The starting design is a 64-residue minibinder that rests its second and third helices against loops and neighbouring strand residues of bacterial aspartate 1-decarboxylase.

Target: MLIKVLRAKLHRARVTDANVDYVGSITLDPDLYEHVGLLPGEAVLVADITNGQRFETYVLRGARGSRTVCVNGAAARLVRPGDVLIVMGFGYVTPDEATTLVPRIAVLDEGNDIVRDLEERPGETAG

Starting binder: GLTDGFNDEDKELLKKMMDIFDESKDKHENAFEALRLAQELGVSDEQFDKVFAVLQELYKRRNQ

Predicted complex (target, then binder):
């Protein structure tokens, strides 16, 4: 039996653009998604902290170093530039594997620079 | 300088990126257009990253 668990998260990613006329996706600077282990084409859940919207989409490769976070397609109608997002990737693992999985989590600042890493392991406290 | 180690293909790509760069546009829009150009030309991710980093530095220096 496989269970779905969080494996990657970009916390507080600020929307830099929203493009309704492009293919449904979220375009991310590779410096951001590689840091947390997300892959181009990977499905992600996006939660908009600013307005409470949630949607599922997939990662497209943006320009490295650009700090781009761009929501494309129909989902672009759900966000605005400046909105603050949580971008989450999930993996399917056995329950035994889940007890040792450490999700990779990055917290971003207002410029989408990575300012710290977090680890959310069962029973562990942030020191 | 900034283009040390560029071969002729790198220099040509940089010139094409500079030709489409529009200072009146948001920097993320310019980054997206540069990426689209590189994809249309069949440029590898490695070459794109190398050349785009120089493009960013050139325009960063103009804005200081």
């Amino acid at each position: 039996m496989l269970i779905k668990v969080l494996r990657a998260k970009l916390h507080r990613a600020r929307v830099t653009d929203a493009n309704v006329d492009y293919v449904g996706s979220i375009t991310l600077d590779p410096d951001l998604y590689e840091h947390v282990g997300l892959l181009p084409g990977e499905a992600v859940l996006v939660a908009d902290i600013t307005n409470g919207q949630r949607f599922e989409t997939y990662v497209l490769r943006g320009a490295r170093g650009s700090r781009t976070v761009c929501v494309n397609g129909a989902a672009a109608r759900l966000v605005r530039p400046g909105d603050v997002l949580i971008v989450m990737g999930f993996g399917y693992v056995t329950p035994d594997e889940a007890t040792t999985l450490v999700p990779r989590i990055a917290v971003l600042d207002e410029g989408n620079d990575i300012v710290r890493d977090l680890e959310e392991r069962p029973g562990e406290t942030a020191g | 300088g900034l283009t040390d180690g560029f071969n002729d293909e790198d220099k040509e790509l940089l010139k094409k990126m500079m030709d489409i760069f529009d200072e009146s546009k948001d920097k993320h829009e310019n980054a997206f257009e540069a990426l689209r150009l590189a994809q249309e030309l069949g440029v590898s991710d490695e070459q794109f990253d190398k050349v785009f980093a120089v493009l960013q530095e050139l325009y960063k220096r103009r804005n200081q």

From the binder's helix 2, His28 lies against target Thr16 and Arg67 and hydrogen-bonds to target Thr68 and the Ser66 backbone. Phe32 meets target Tyr22, and Leu35 covers target Gly62. From helix 3, Asp45 forms a salt bridge with target Arg61, and Asp49 with target Arg61 and Arg64. Phe48 and Phe52 rest on target Ala63, while Gln56 hydrogen-bonds to the backbone of target Gly65.

Every structure here is predicted, and every outcome reflects a computational model's scoring of those structures rather than a measurement. Each trial mutates the incumbent, the best design so far, and residues belong to the binder unless marked as the target's.

Problem 1. What does D26G/A31V do to the starting design?

Solution. It is predicted to impair binding. Asp26, in a loop, grazes target Thr16, and Ala31, on helix 2, sits just within reach of target Ala63, Ser66 and Thr68. The variant cannot be placed reliably. Glycine may loosen the loop, or valine may crowd the interface.

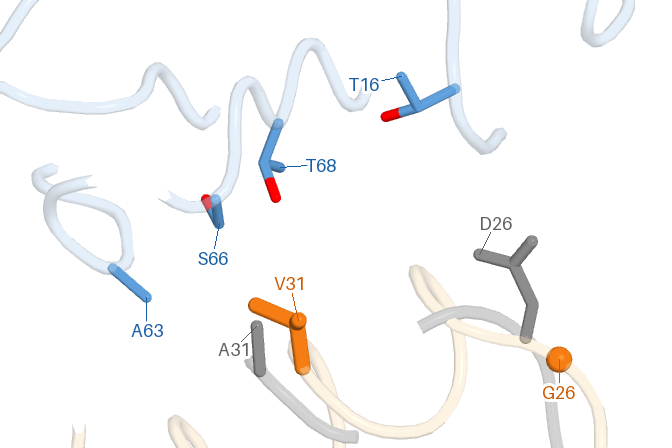
A31V and D26G near target Thr16, Ala63, Ser66 and Thr68, with old side chains gray, new ones orange and target residues blue. In every panel, a dashed line is a polar contact in that particular model; some don't hold up in repeat predictions, and the text doesn't count them.

Problem 2. How does H28S/F52V compare?

Solution. It is far inferior by the score, and its position on the target is uncertain. Serine probably cannot reproduce the combined packing and hydrogen bonding of the His28 ring, while valine offers target Ala63 less surface than Phe52 does.

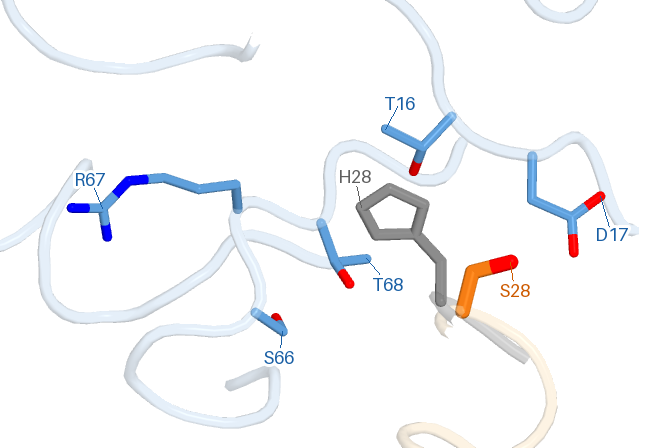
H28S, laid onto the earlier pose, with target Thr16, Ser66, Arg67 and Thr68.

Problem 3. What about H28G/F52Y at the same positions?

Solution. Predicted binding is greatly impaired, and no dependable pose emerges. Glycine removes the side chain that reaches target Ser66 and Thr68. Tyrosine keeps a ring for target Ala63 but adds a hydroxyl, whose separate effect is unknown.

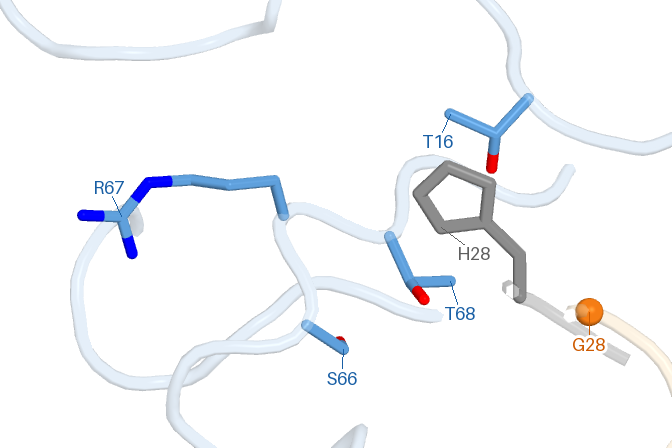
H28G, superimposed on the earlier pose, beside target Thr16, Ser66, Arg67 and Thr68.

Problem 4. Where does E29Q/F32T, on helix 2, rank?

Solution. It is far superior by the score and becomes the incumbent. Glu29 has no steady partner, whereas Gln29 hydrogen-bonds to target Asp17, on a strand. An amide can donate to a carboxylate that another acid would repel, which plausibly helps. Meanwhile, Thr32 gives up phenylalanine's packing against target Tyr22 and only brushes target Thr68. The gain belongs to the pair.

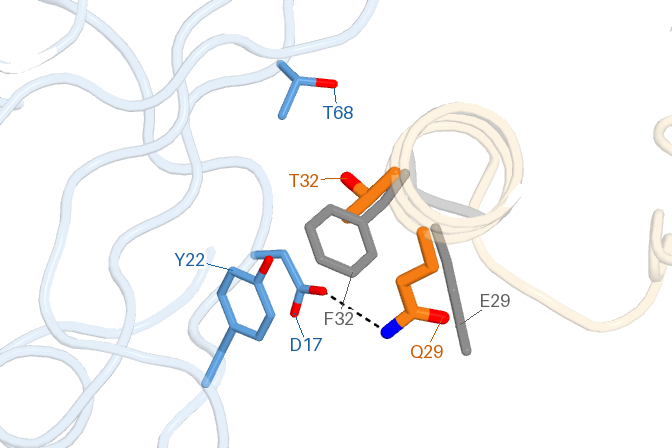
F32T and E29Q with target Asp17, Tyr22 and Thr68.

Problem 5. What follows from adding A31L/F48A?

Solution. The model predicts a large impairment of binding. Leu31 packs against target Ser66, which alanine only grazes, and Gln56 gains hydrogen bonds to the backbone of target Arg64 and Ser66. Ala48, however, loses the hold that Phe48 has on target Ala63. That lost nonpolar packing may outweigh the new contacts.

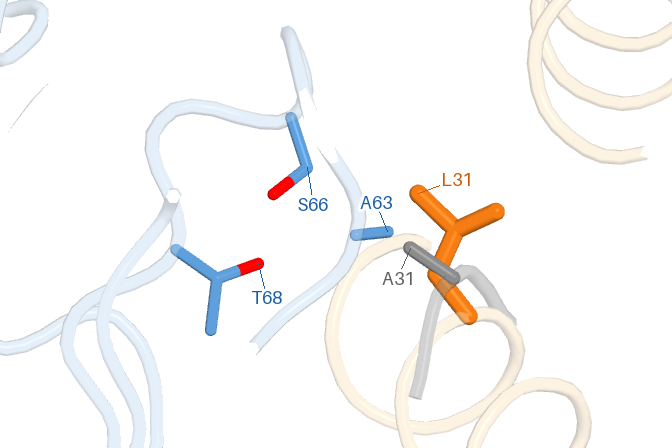
A31L beside target Ala63, Ser66 and Thr68.

Problem 6. How does helix 3 respond to D49H/Q56I?

Solution. By the score, the variant is far inferior, and it lacks a trustworthy pose. Histidine, mostly neutral, is unlikely to replace the salt bridges from Asp49 to target Arg61 and Arg64. Gln56 only skims the target's Arg64 to Ser66 stretch in the incumbent, but isoleucine offers that backbone no polar partner.

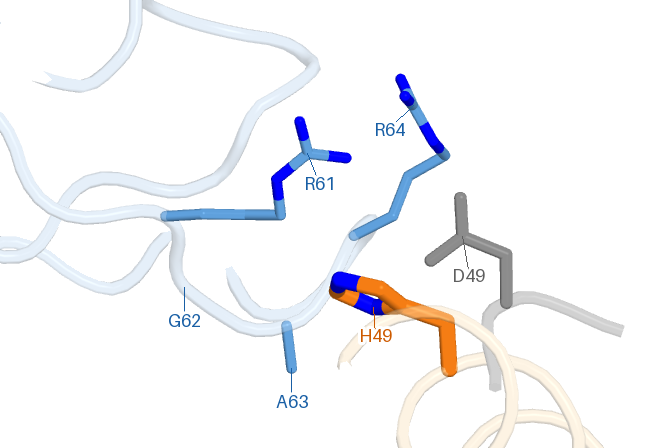
D49H with target Arg61, Gly62, Ala63 and Arg64.

Problem 7. What happens with T32I/L35Y?

Solution. These mutations are predicted to impair binding severely. Thr32 lightly touches target Thr68, and Leu35 lies over target Gly62. Both replacements are larger, so crowding is conceivable, but without a reliable pose the contacts cannot identify a cause.

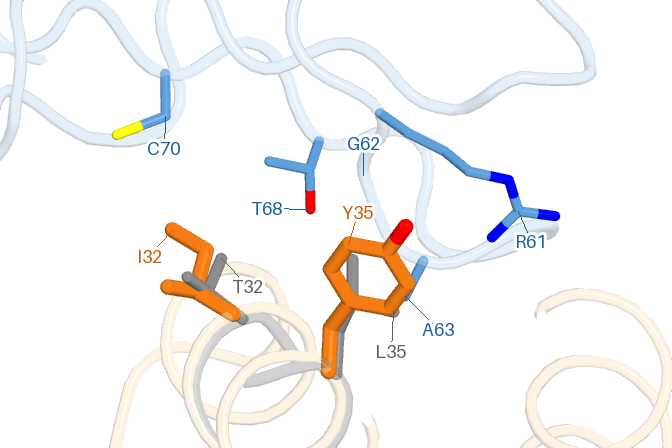
L35Y and T32I, laid onto the earlier pose, near target Arg61, Gly62, Thr68 and Cys70.

Problem 8. How does the combination L35Y/D49K fare?

Solution. It is far inferior by the score, with no settled placement. Tyrosine again replaces the leucine at target Gly62, while lysine puts a positive charge where Asp49 pairs with target Arg61 and Arg64. Repulsion is a likely contributor, though neither mutation is isolated.

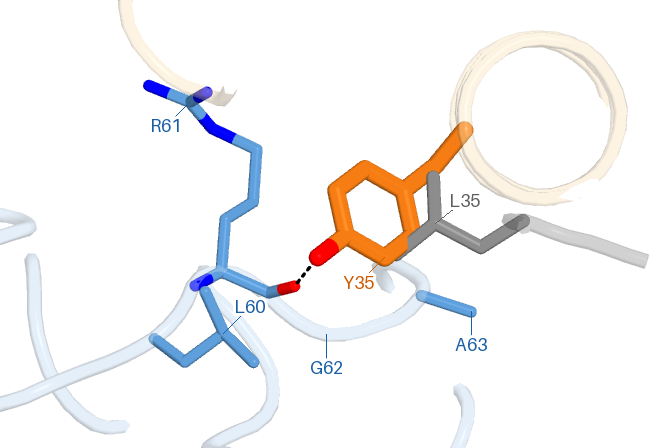
L35Y beside target Leu60, Arg61, Gly62 and Ala63.

Problem 9. What is the effect of F48L/D49N?

Solution. Binding is expected to be greatly impaired, and the complex is poorly defined. Leucine remains hydrophobic but lacks the flat ring that covers target Ala63. Asparagine resembles aspartate in shape but has no charge for target Arg61 and Arg64. Either difference could matter.

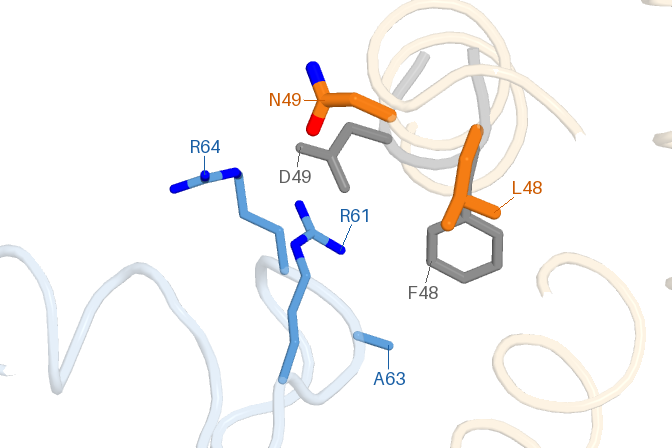
D49N and F48L, overlaid on the earlier pose, with target Arg61, Ala63 and Arg64.

Problem 10. Where does D45R/F48W stand?

Solution. The score makes it far inferior, and the model cannot place it with confidence. Arginine replaces an acid paired with target Arg61, inviting repulsion. Tryptophan may also be too bulky for the space Phe48 occupies beside target Ala63.

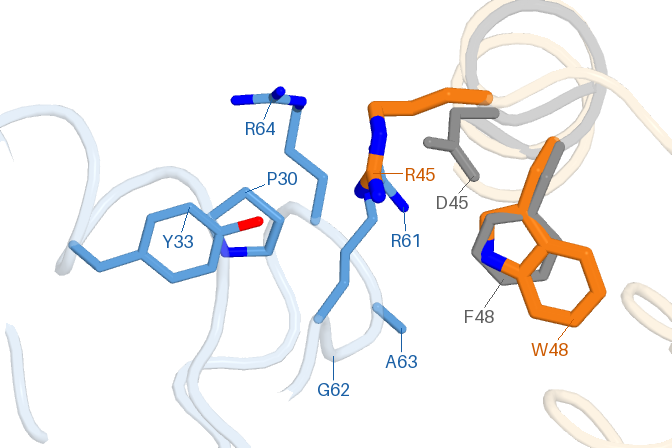
D45R and F48W, laid onto the earlier pose, near target Pro30, Tyr33, Arg61 and Ala63.

Problem 11. What should we expect of Q29E/A31E?

Solution. A large impairment of binding is predicted, with no clear pose. The amide that hydrogen-bonds to target Asp17 reverts to an acid, which that aspartate probably repels. Glu31 brings length and charge to a position near target Ala63, Ser66 and Thr68, none of which can balance the charge.

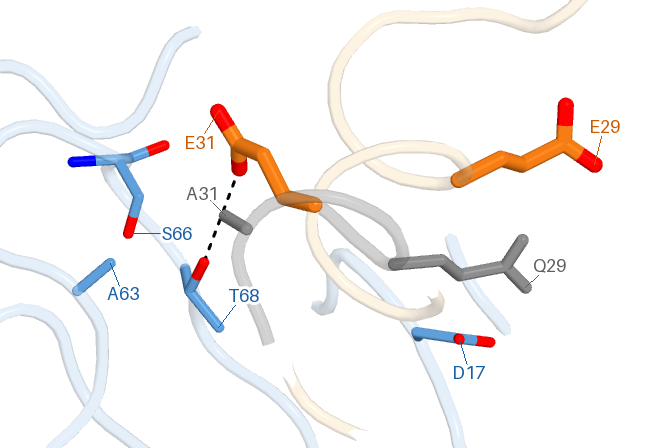
A31E and Q29E with target Asp17, Ala63, Ser66 and Thr68.

Problem 12. How does H28G/Q56K compare with the incumbent?

Solution. It proves far inferior by the score. Glycine strips away the ring that nestles among target Thr16, Arg67 and Thr68, along with its hydrogen bonds. Because the placement is doubtful, we cannot tell what lysine does near target Gly65.

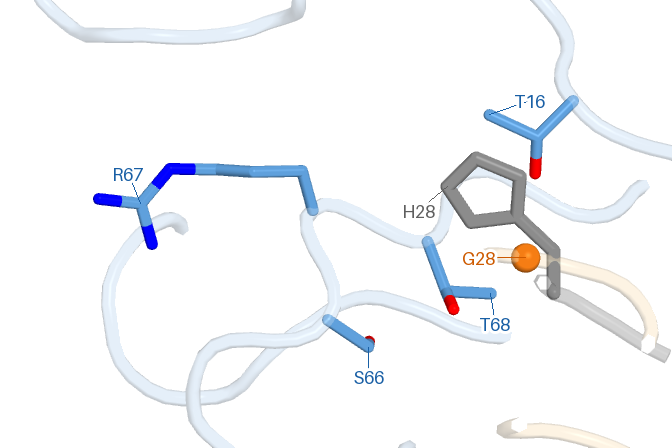
H28G among target Thr16, Ser66, Arg67 and Thr68.

Problem 13. What comes of D45E/F52W?

Solution. Modelled binding is severely impaired, and the pose is unresolved. Glutamate keeps the charge facing target Arg61, and tryptophan keeps an aromatic surface for target Ala63. Both are larger than the residues they replace, suggesting that fit matters as well as chemical class.

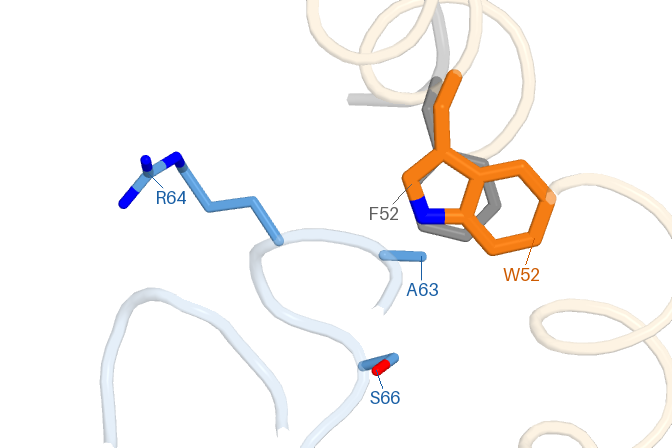
F52W near target Ala63, Arg64 and Ser66.

Problem 14. How does H28G/A53K rank?

Solution. This variant is far inferior by the score and has no convincing pose. Ala53, on helix 3, makes no lasting target contact, so losing the bonds from His28 to target Ser66 and Thr68 is the likelier cause. Every replacement of His28 so far accompanies a large decline, though always alongside another mutation.

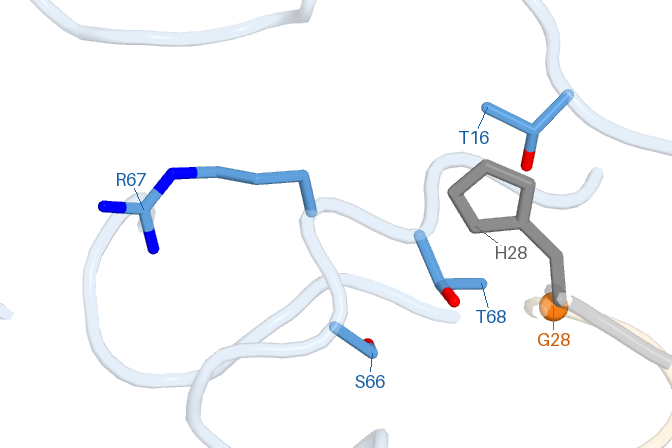
H28G, set onto the earlier pose, with target Thr16, Ser66, Arg67 and Thr68.

Problem 15. What does D45E/F52Y do?

Solution. It is predicted to impair binding greatly. Yet Glu45 keeps the packing and salt bridge with target Arg61, and Tyr52 still rests on target Ala63, so the contacts do not explain the result. A more flexible acid or a partly buried hydroxyl might carry a cost.

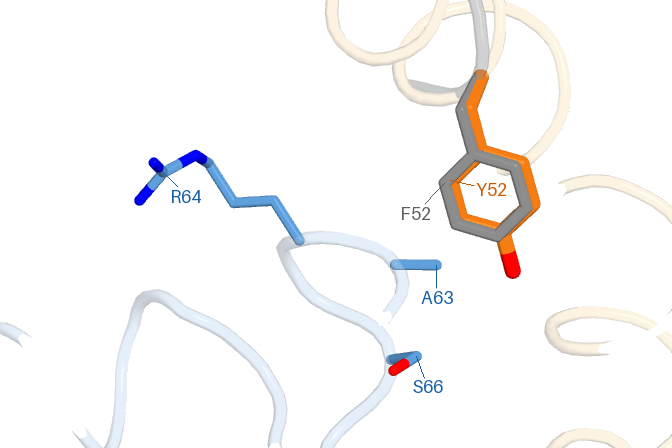
F52Y beside target Ala63, Arg64 and Ser66.

Problem 16. How does D26S/Q56R fare?

Solution. It is predicted to improve binding, and both mutations join the incumbent. Arg56 packs against target Gly65, which glutamine only skims. Ser26 loses the faint contact with target Thr16, and His28 loses its hydrogen bond to target Thr68. Arginine's long chain lying along the loop may compensate, as may removing an acid near target Asp17.

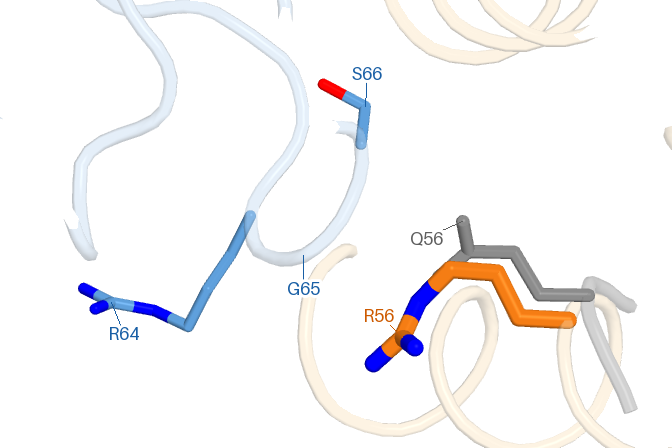
Q56R with target Arg64, Gly65 and Ser66.

Problem 17. What happens with R36E/D45G?

Solution. The result is far inferior by the score and cannot be positioned reliably. Arg36, on helix 2, brushes target Asn19 and Tyr22, and glutamate reverses its charge. Glycine removes both the packing and the salt bridge of Asp45 with target Arg61, and may also destabilize helix 3.

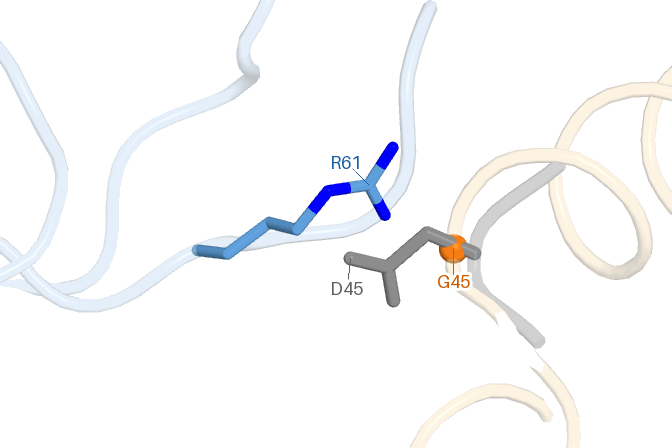
D45G beside target Arg61.

Problem 18. Where does L35Y/D45N rank?

Solution. It is superior by the score and becomes the incumbent. Tyr35 keeps leucine's contact with target Gly62 and extends to target Arg61. Asn45 still packs against that arginine, though the salt bridge is gone. Added aromatic packing plausibly offsets the lost charge, which suggests that the earlier declines with L35Y depend on its companions, T32I and D49K.

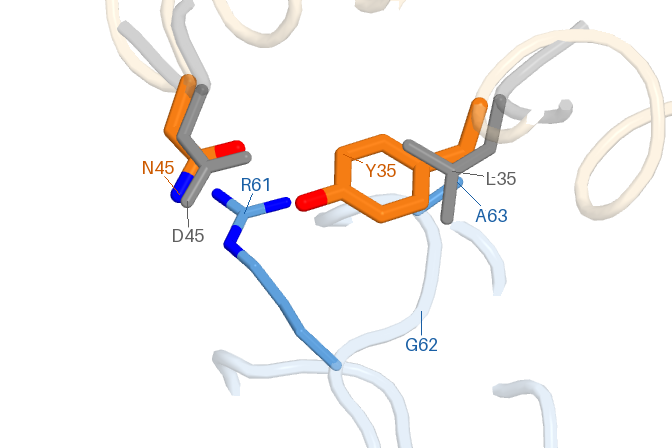
L35Y and D45N with target Arg61, Gly62 and Ala63.

The best design overall carries D26S/E29Q/F32T/L35Y/D45N/Q56R. It is far superior to the start by the score, and its interface is predicted with confidence.

Final binder: GLTDGFNDEDKELLKKMMDIFDESKSKHQNATEAYRLAQELGVSNEQFDKVFAVLRELYKRRNQ

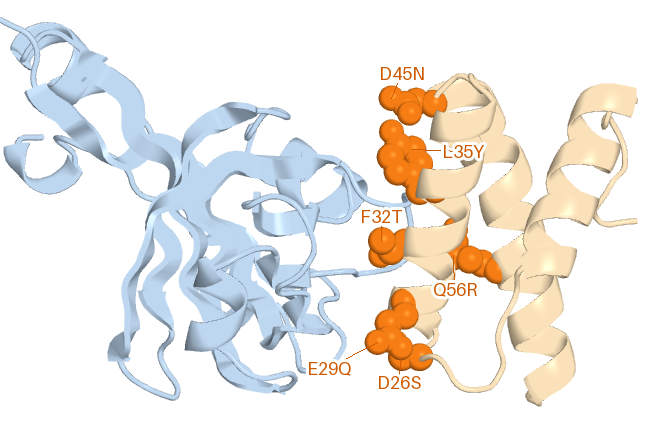
The whole final complex, with the target pale blue, the binder pale orange and side chains that differ from the start as orange spheres.

What, then, does this target want from a binder? On helix 3, the predictions favor an acid at position 49 to pair with target Arg61 and Arg64, and phenylalanines at 48 and 52 over target Ala63. Position 45 packs against target Arg61 as aspartate or, alongside Tyr35, as neutral asparagine. Large side chains appear to suit the target's glycines, with Tyr35 over target Gly62 and Arg56 over target Gly65.

On helix 2, the predictions favor His28, which in the final complex packs against target Thr16 and hydrogen-bonds to the target's Ser66 backbone. They also favor neutral polar residues around target Asp17, where loop residue Ser26 now supplies the hydrogen bond and Gln29 the packing. Positions 31 and 32 are small, alanine and threonine, while Arg36 covers target Tyr22.

The predictions argue against positive charge at 45 or 49, loss of the acid at 49, an acid at 29, removal of the His28 ring, enlargement of Ala31 and replacement of either interface phenylalanine. Because every trial changes two residues, each of these preferences is an inference from paired mutations.